User: Here is a target, a TIGR02444 family protein from unclassified Alphaproteobacteria: MAYTDPSIDKKSSWPQESLWDYSLAYYARDNVPQFLLALQDQYDLDVNLILLAIWAGAELGLLLKEEHFSKLDAAACEWRENVVKPLRTVRRAFKNFKTIEIPRARDIRGGIKAAELDAEHVAQIMLTNKISDLTKVATTNKYADAVTANLNSYFKYAGIDMNQKIQDARIFLVSRTET

And here is a starting minibinder of 71 residues: NSLEELAERLLRVYKKMKKENGDDDDDDDDDEENIALLKEIIQKVFLNDDDDDGNPFFFVFKILSKFEEAQ

In silico complex, binder last:
């Protein structure tokens, strides 16, 4: 290699859109949407960080710690709170207007849904870019164990009480990486 | 165009999912027709579908489910 740099080699270990493509496929697996919705709405968790925890373990064998999730969350937190969540709030408010059949209003609703999806995509780009900057990330070829550890690390970072419901959700989400 | 880009990406995701399930439904000349169908389904889900409380990944799930049903 004419210009090998160890830090550059670590930054180039996966395709740029790998997390997004993985997320789209994973979310379509049986009952995954219901479990992720519950985690998002009942525990105020970021579905993108959950998906990253799963993808990083299942596809890359990365072992992420709480301190890694702290840096990842910091990279996307302002975007999530000021763009993604407000778009979601507006989208959900349209349920209160379902008796209004005005074509321009339906176009706005469709545009909000599309913008919310694009905003999630941007959040994942921010996270993927930040992964390249993480240090001291261990790896393993035991991918299901990595997914389990990563989800536990994110839940601990988020301050989640590790009750039976959370443990069941984690076990379920891990089981969907093996299909 | 972002609609076109999403449709192309969802077709790639769909094909990867089918390959993982052991279906040997790979590269055929129907990609242009499948992309056109996906664009139509995306518009229907975004414009006409009943609202839900999820996140936008759920819209993708609905789109892929409708596309699968049409295959």
């Amino acid at each position: 290699m004419a210009y090998t740099d160890p830090s550059i080699d670590k930054k180039s270990s996966w395709p740029q859109e790998s997390l997004w493509d993985y997320s789209l496929a994973y979310y379509a697996r049986d009952n995954v949407p219901q479990f992720l919705l519950a985690l998002q709405d009942q525990y105020d968790l970021d579905v993108n960080l959950i998906l990253l925890a799963i993808w990083a373990g299942a596809e890359l064998g990365l072992l992420l710690k709480e301190e890694h999730f702290s840096k990842l969350d910091a990279a996307a937190c302002e975007w999530r709170e000021n763009v993604v969540k407000p778009l979601r709030t507006v989208r959900r408010a349209f349920k209160n207007f379902k008796t209004i059949e005005i074509p321009r209003a339906r176009d706005i609703r469709g545009g909000i849904k599309a913008a919310e999806l694009d905003a999630e995509h941007v959040a994942q780009i921010m996270l993927t870019n930040k992964i390249s900057d993480l240090t001291k990330v261990a790896t393993t070829n035991k991918y299901a164990d990595a997914v389990t550890a990563n989800l536990n690390s994110y839940f601990k970072y988020a301050g989640i009480d590790m009750n039976q419901k959370i443990q069941d959700a984690r076990i379920f989400l891990v089981s969907r990486t093996e299909t | 165009n972002s609609l076109e880009e999403l449709a192309e990406r969802l077709l790639r995701v769909y094909k990867k999912m089918k390959k993982e399930n052991g279906d040997d439904d790979d590269d055929d000349d129907d990609d242009e027709e499948n992309i056109a169908l996906l664009k139509e389904i995306i518009q229907k889900v975004f414009l006409n579908d009943d609202d839900d409380d999820g996140n936008p990944f759920f819209f993708v799930f609905k789109i892929l489910s409708k596309f699968e049903e049409a295959q």

How does it sit?

Reply: The binder's first helix lies along the target's Trp20, Leu24 and Ala25, with binder Arg9 forming salt bridges to Glu17 and Asp21. Its second helix meets the target's Lys113 and Ala114, and an acidic loop runs past Arg91, Arg92 and Arg109. Its third helix covers a largely hydrophobic surface including the target's Tyr27, Pro33 and Leu117. All structures and effects here come from prediction, and real binding may differ.

User: Take L10I, D49N and G54F. Binder Leu10 grazes the target's Leu24, Asp49 has a backbone hydrogen bond to Arg109, and Gly54 has them to Arg91 and Arg92. Harmful or helpful?

Reply: Harmful, by prediction, so the start remains the incumbent, the best design so far. Phe54 reaches the target's Pro33, Gln34 and Leu37, but the Arg92 and Arg109 bonds disappear and Ile10 has no lasting contact. Those losses may outweigh the added surface.

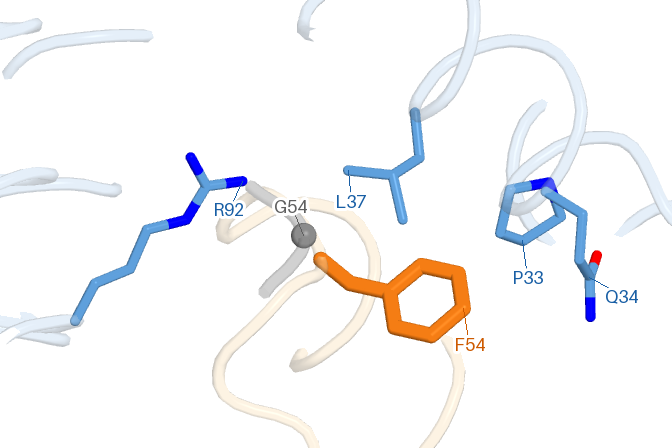
G54F near the target's Pro33, Gln34, Leu37 and Arg92, with the old side chain gray, the new one orange and target residues blue. These views use one predicted model apiece and draw its polar contacts as dashes; the discussion ignores those that don't recur across predictions.

User: Does F46Y with F57L gain or lose affinity? Phe46 rests on the target's Lys113 and Ala114, and Phe57 sits among Trp20, Leu24, Tyr27, Val47 and Leu51.

Reply: It gains predicted affinity and becomes the incumbent. Tyr46 adds the target's Gly110, while Leu57 retains only Trp20 and Tyr27. The smaller leucine may fit more comfortably, but neither mutation can be credited alone.

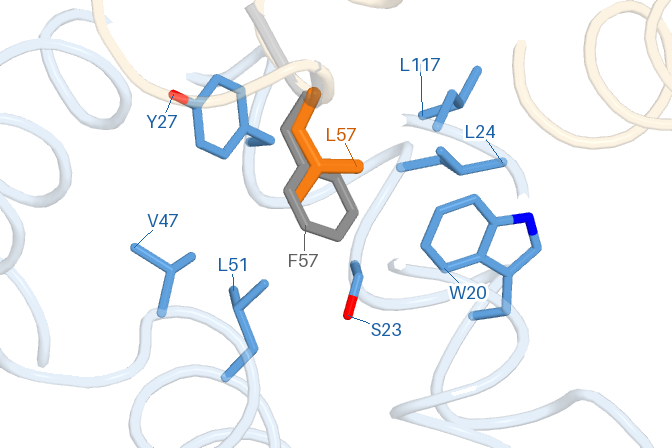
F57L among the target's Trp20, Leu24, Tyr27, Val47 and Leu51.

User: What would you expect from R9D and D50P? Arg9 lies against the target's Glu17, Trp20 and Leu24 and pairs with Asp21; Asp50 skims Arg109.

Reply: Expect weaker binding, likely. Asp9 hydrogen-bonds to the target's Trp20 but puts a negative charge beside Asp21, plausibly turning attraction into repulsion. Pro50 still only skims Arg109.

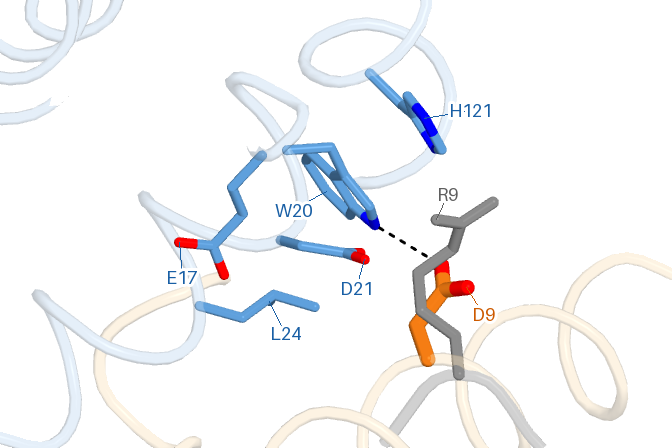
R9D beside the target's Glu17, Trp20 and Asp21.

User: Are R9N and D53F harmful or helpful? Arg9 has that same salt bridge, and Asp53 brushes the target's Leu37, Arg91 and Arg92.

Reply: Harmful in the model. Phe53 settles against the target's Leu37, but Asn9 hardly reaches Trp20, Asp21 or Leu24. Both replacements suggest that position 9 benefits from arginine's length and charge.

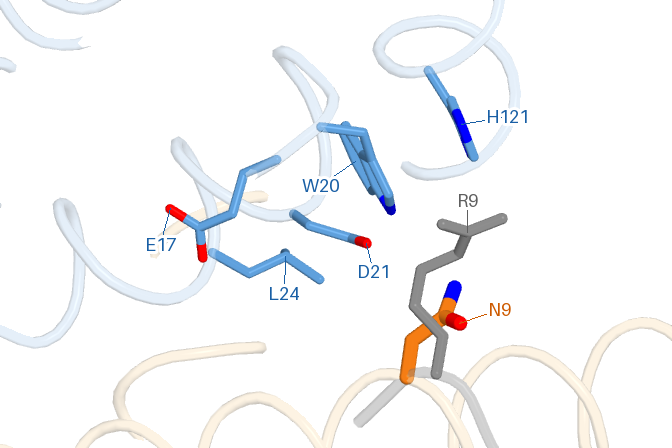
R9N near the target's Trp20, Asp21 and Leu24.

User: Does L6A with D51E gain or lose affinity? Leu6 leans on the target's Leu117, and Asp51 has no regular partner.

Reply: It loses a great deal of predicted affinity. Neither new residue holds a contact. Since Glu51 keeps the same charge, the lost hydrophobic contact at position 6 is the likelier cause.

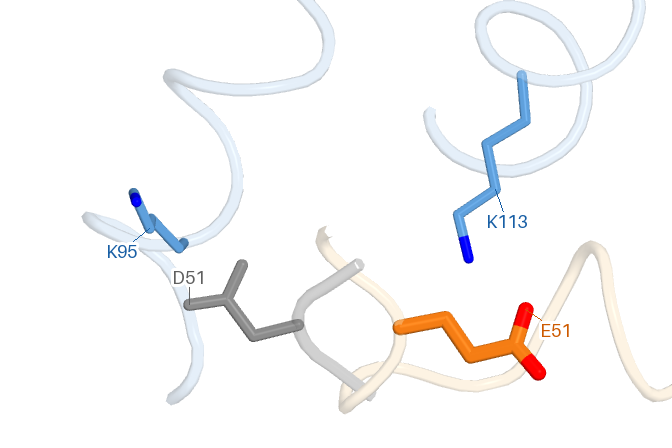
D51E with the target's Lys95 and Lys113.

User: What about L10Y, L47K and D53Y? Leu10 grazes the target's Leu24, Leu47 rests against Arg106, and Asp53 brushes Leu37, Arg91 and Arg92.

Reply: Expect much weaker binding. The binder cannot be placed reliably, so there are no new contacts to interpret. Lysine near the target's Arg106 could be repelled, but that is conjecture.

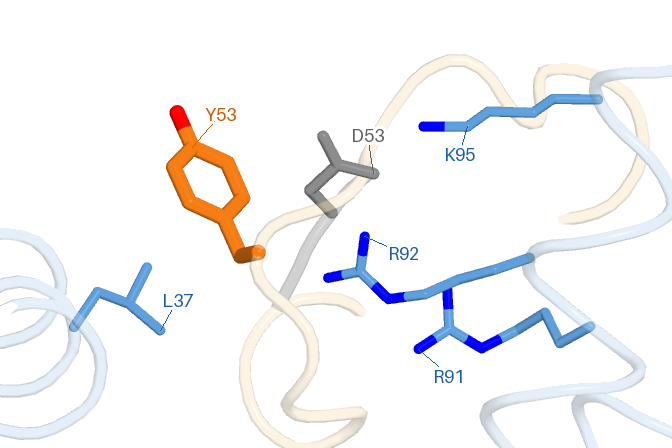
D53Y with the target's Leu37, Arg91, Arg92 and Lys95.

User: Are Y46E, G54S and L64H harmful or helpful? Tyr46 covers the target's Gly110, Lys113 and Ala114, Gly54 now has a backbone bond to Arg88, and Leu64 just reaches Leu24.

Reply: Very harmful, as computed, with no trustworthy arrangement of the complex. Losing the ring at 46 may matter, as may changing the loop or making position 64 more polar.

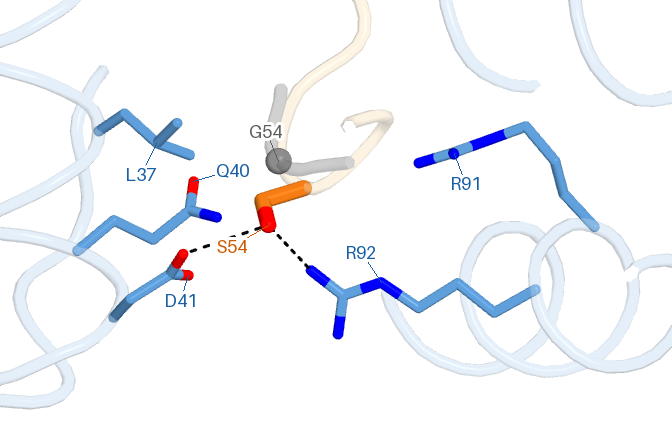
G54S with the target's Leu37, Gln40, Arg91 and Arg92.

User: Does L57P with V60I gain or lose affinity? Leu57 touches the target's Trp20 and Tyr27; Val60 touches Leu24 and Leu117.

Reply: Predicted affinity falls sharply. Pro57 loses the target's Trp20, and Ile60 loses Leu117. Proline offers little reach and may also disturb the start of the helix.

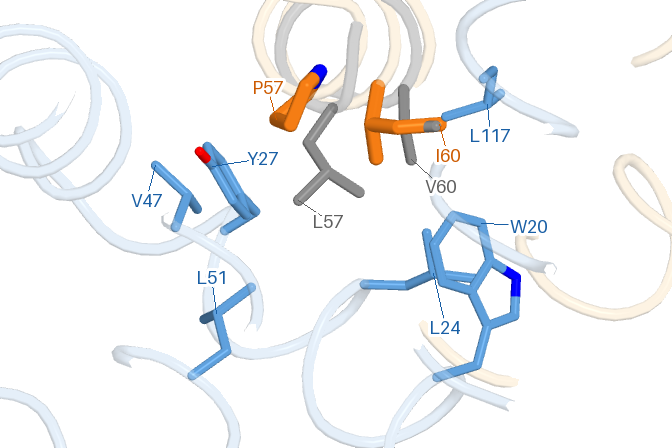
L57P and V60I near the target's Trp20, Leu24, Tyr27 and Leu117.

User: What would you expect from N55D and P56I? Asn55 hydrogen-bonds to the target's Gln40, and Pro56 lies against Glu116, Leu117 and Glu120.

Reply: Expect weaker binding. Ile56 extends its contacts to the target's Arg91 and Lys113. Asp55, however, trades Gln40 for Tyr27 and brings a negative charge near Glu120, which may cancel any benefit.

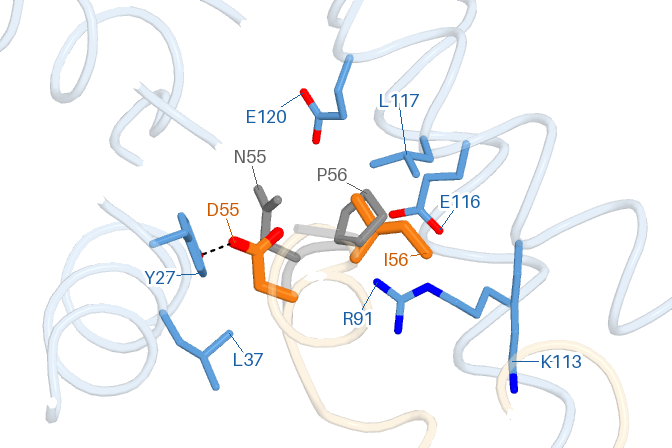
N55D and P56I among the target's Tyr27, Arg91, Lys113 and Glu120.

User: Are G54Q, L57I and F58L harmful or helpful? Gly54 bonds to the target's Arg88, Leu57 meets Trp20 and Tyr27, and Phe58 rests on Pro33.

Reply: Strongly harmful, by prediction. Gln54 and Leu58 both reach the target's Leu37, but Ile57 loses Trp20 and binder Val60 loses Leu117. The new contacts apparently cannot compensate for a poorer central fit.

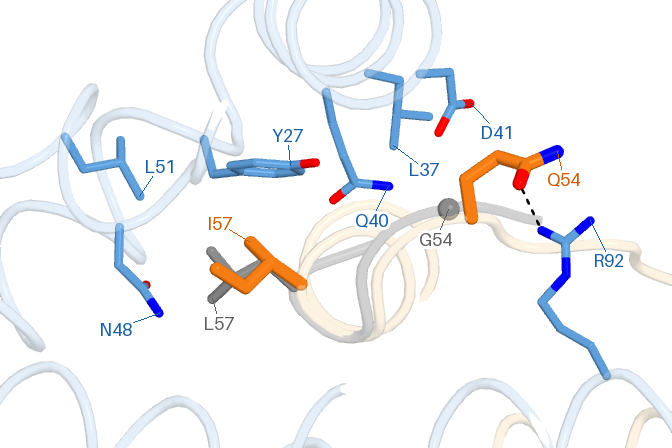
G54Q and L57I near the target's Tyr27, Leu37, Gln40 and Asp41.

User: Does Y46F with L57I gain or lose affinity? Tyr46 covers the target's Gly110, Lys113 and Ala114; Leu57 meets Trp20 and Tyr27.

Reply: It loses heavily in the model. Phe46 gives up the target's Gly110, while Ile57 keeps both partners. Those contacts hardly explain so large a drop. Isoleucine branches closer to the backbone than leucine, which may suit this helix poorly.

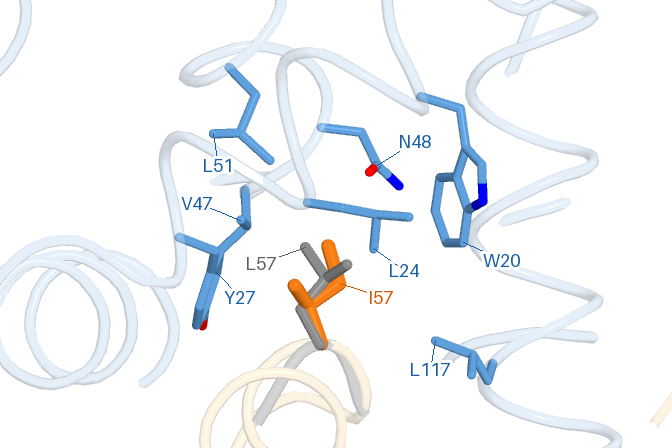
L57I among the target's Trp20, Leu24 and Tyr27.

User: What would you expect from N48W and G54W? Asn48 skims the target's Arg109, and Gly54 has its Arg88 bond.

Reply: Expect weaker binding, probably. Trp48 finds no stable partner. Trp54 reaches the target's Pro33, Gln34 and Leu37, as phenylalanine did, and its backbone bond shifts to Arg91. The loop may need glycine's flexibility more than extra surface.

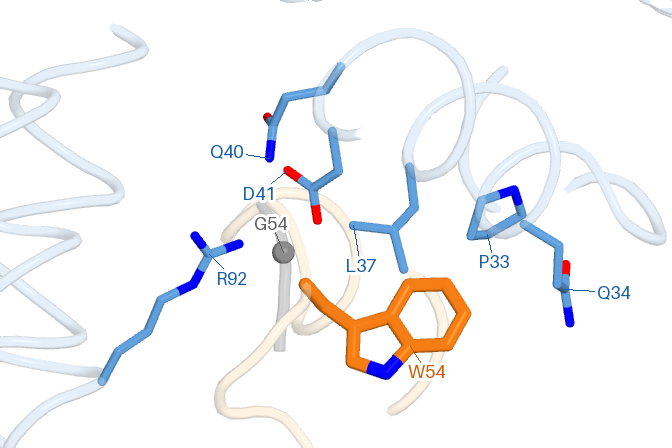
G54W beside the target's Pro33, Gln34 and Leu37.

User: Are S2T and F59Y harmful or helpful? Ser2 grazes the target's Asp118, and Phe59 lies against Arg91 and Lys113.

Reply: The prediction says harmful. Thr2 changes little, and Tyr59 keeps both partners while adding a hydrogen bond to the target's Arg91. Binder Arg9 loses touch with Glu17, but the contacts give no clear explanation.

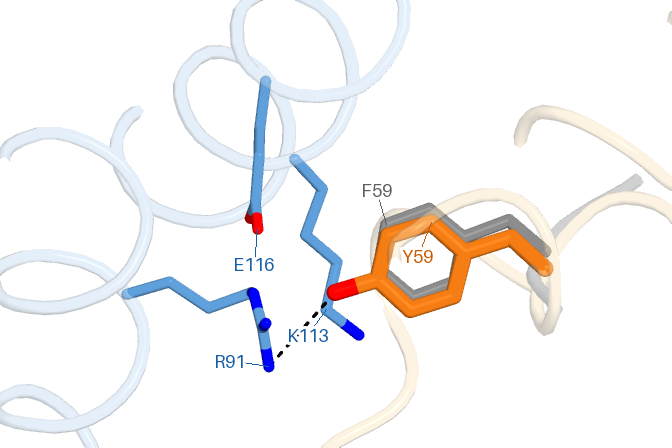
F59Y near the target's Arg91, Lys113 and Glu116.

User: Do V13H, Y46D and G54W gain or lose affinity? Val13 touches the target's Asp21, Leu24 and Ala25, Tyr46 covers Gly110, Lys113 and Ala114, and Gly54 bonds to Arg88.

Reply: They lose much predicted affinity, and the binder's placement becomes uncertain. The earlier Trp54 variant suffered less, which suggests that polar replacements at 13, 46 or both add to the damage.

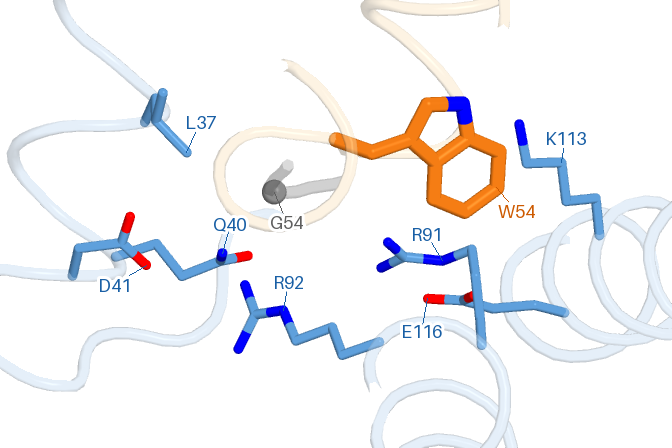
G54W with the target's Leu37, Gln40, Arg91 and Arg92.

User: What would you expect from P56I, F58S and F61K? Pro56 meets the target's Glu116, Leu117 and Glu120, Phe58 rests on Pro33, and Phe61 on Ala28 and Pro33.

Reply: Expect stronger binding; this becomes the incumbent. Ile56 again adds the target's Arg91 and Lys113, while Ser58 only brushes Tyr27 and Pro33. Lys61 forms a salt bridge with Asp30 and a hydrogen bond to the Ala28 backbone, so this edge may suit a positive side chain. The individual contributions remain unresolved, though Ile56 doing well here casts more suspicion on the earlier Asp55.

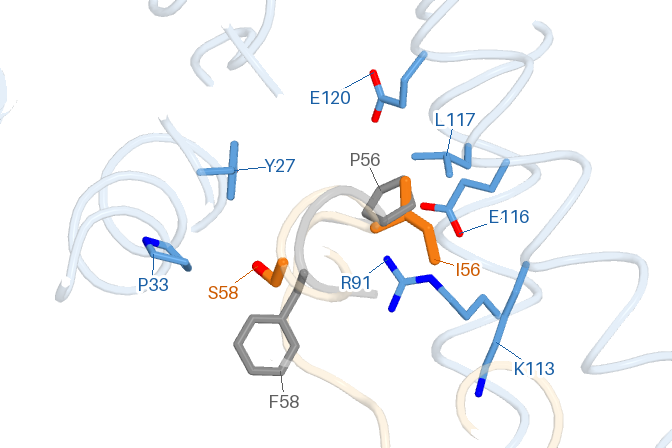
P56I and F58S near the target's Tyr27, Pro33, Arg91, Lys113 and Leu117.

User: Are M17Q and D53G harmful or helpful? Met17 rests on the target's Ala28, and Asp53 brushes Leu37 and Arg91.

Reply: Very harmful, as modelled, and no dependable complex emerges. Glutamine may weaken a hydrophobic contact, and glycine may loosen the loop, but neither idea can be checked here.

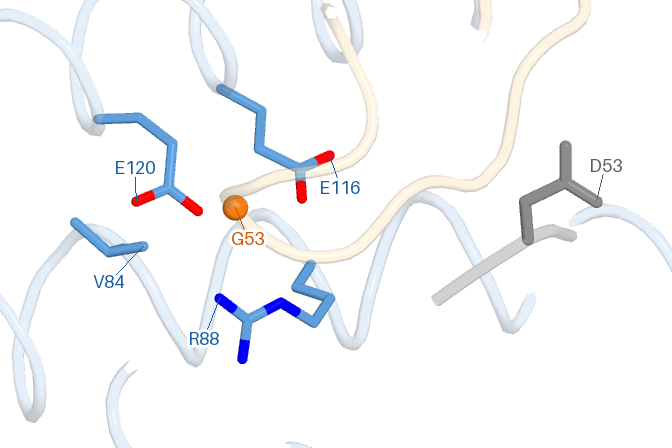
D53G laid onto the earlier design's pose, with the target's Val84, Arg88, Glu116 and Glu120.

User: Do E8Q, Y46V and N48E gain or lose affinity? Glu8 has no lasting contact, Tyr46 covers the target's Gly110, Lys113 and Ala114, and both Tyr46 and Asn48 now have backbone bonds to Lys113.

Reply: Predicted affinity drops steeply. Val46 keeps the target's Gly110 and the backbone bond, but no longer covers Lys113 or Ala114. Glu48 loses its bond, and Gln8 stays uninvolved. Valine is probably too short to replace the ring.

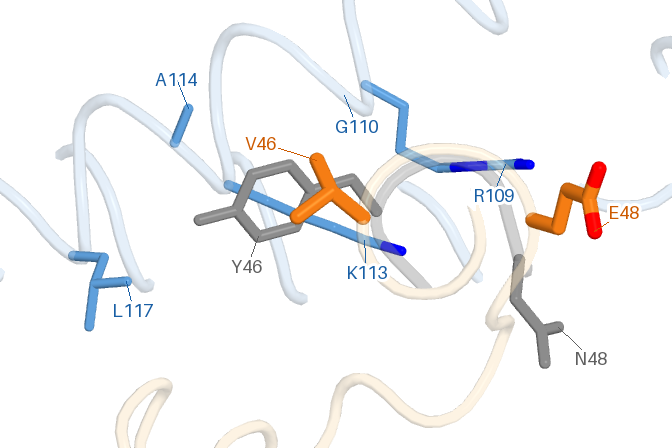
Y46V and N48E near the target's Gly110, Lys113 and Ala114.

User: Which design comes out best, and what does this target want?

Reply: The best carries F46Y, P56I, F57L, F58S and F61K. It has a confidently modelled interface and is predicted to bind better than the start: NSLEELAERLLRVYKKMKKENGDDDDDDDDDEENIALLKEIIQKVYLNDDDDDGNILSFVKKILSKFEEAQ

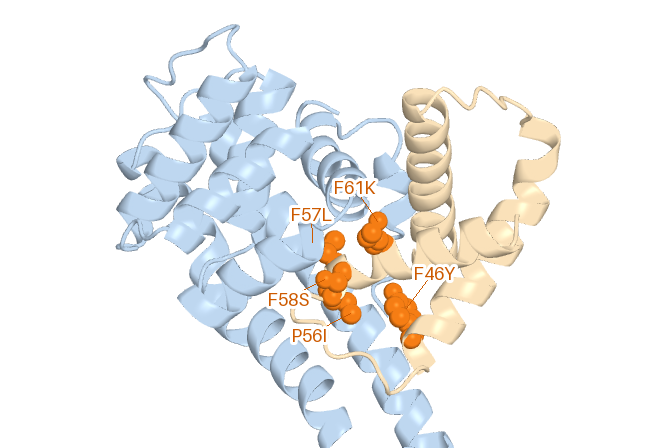
The whole final complex, with the target pale blue, the binder pale orange and side chains that differ from the start as orange spheres.

The predictions favor a hydrophobic center: binder Leu57 against the target's Trp20 and Tyr27, Val13 and Val60 against Leu24, Leu6 and Ile56 against Leu117, and Met17 against Ala28. They favor aromatic rings beside the target's Lys113, with tyrosine at binder position 46 and phenylalanine at 59. At the edges, they favor long, positive side chains, with binder Arg9 facing Glu17 and Asp21, and Lys61 facing Asp30. In the binder's loop, they favor flexible Gly54 and neutral Asn55.

They disfavor acids at binder positions 9 and 55, small or acidic residues at 46, proline or isoleucine at 57, shortening Leu6, and replacing Gly54, even when that adds contacts. Every variant combines mutations, so these preferences are inferences from the overall pattern.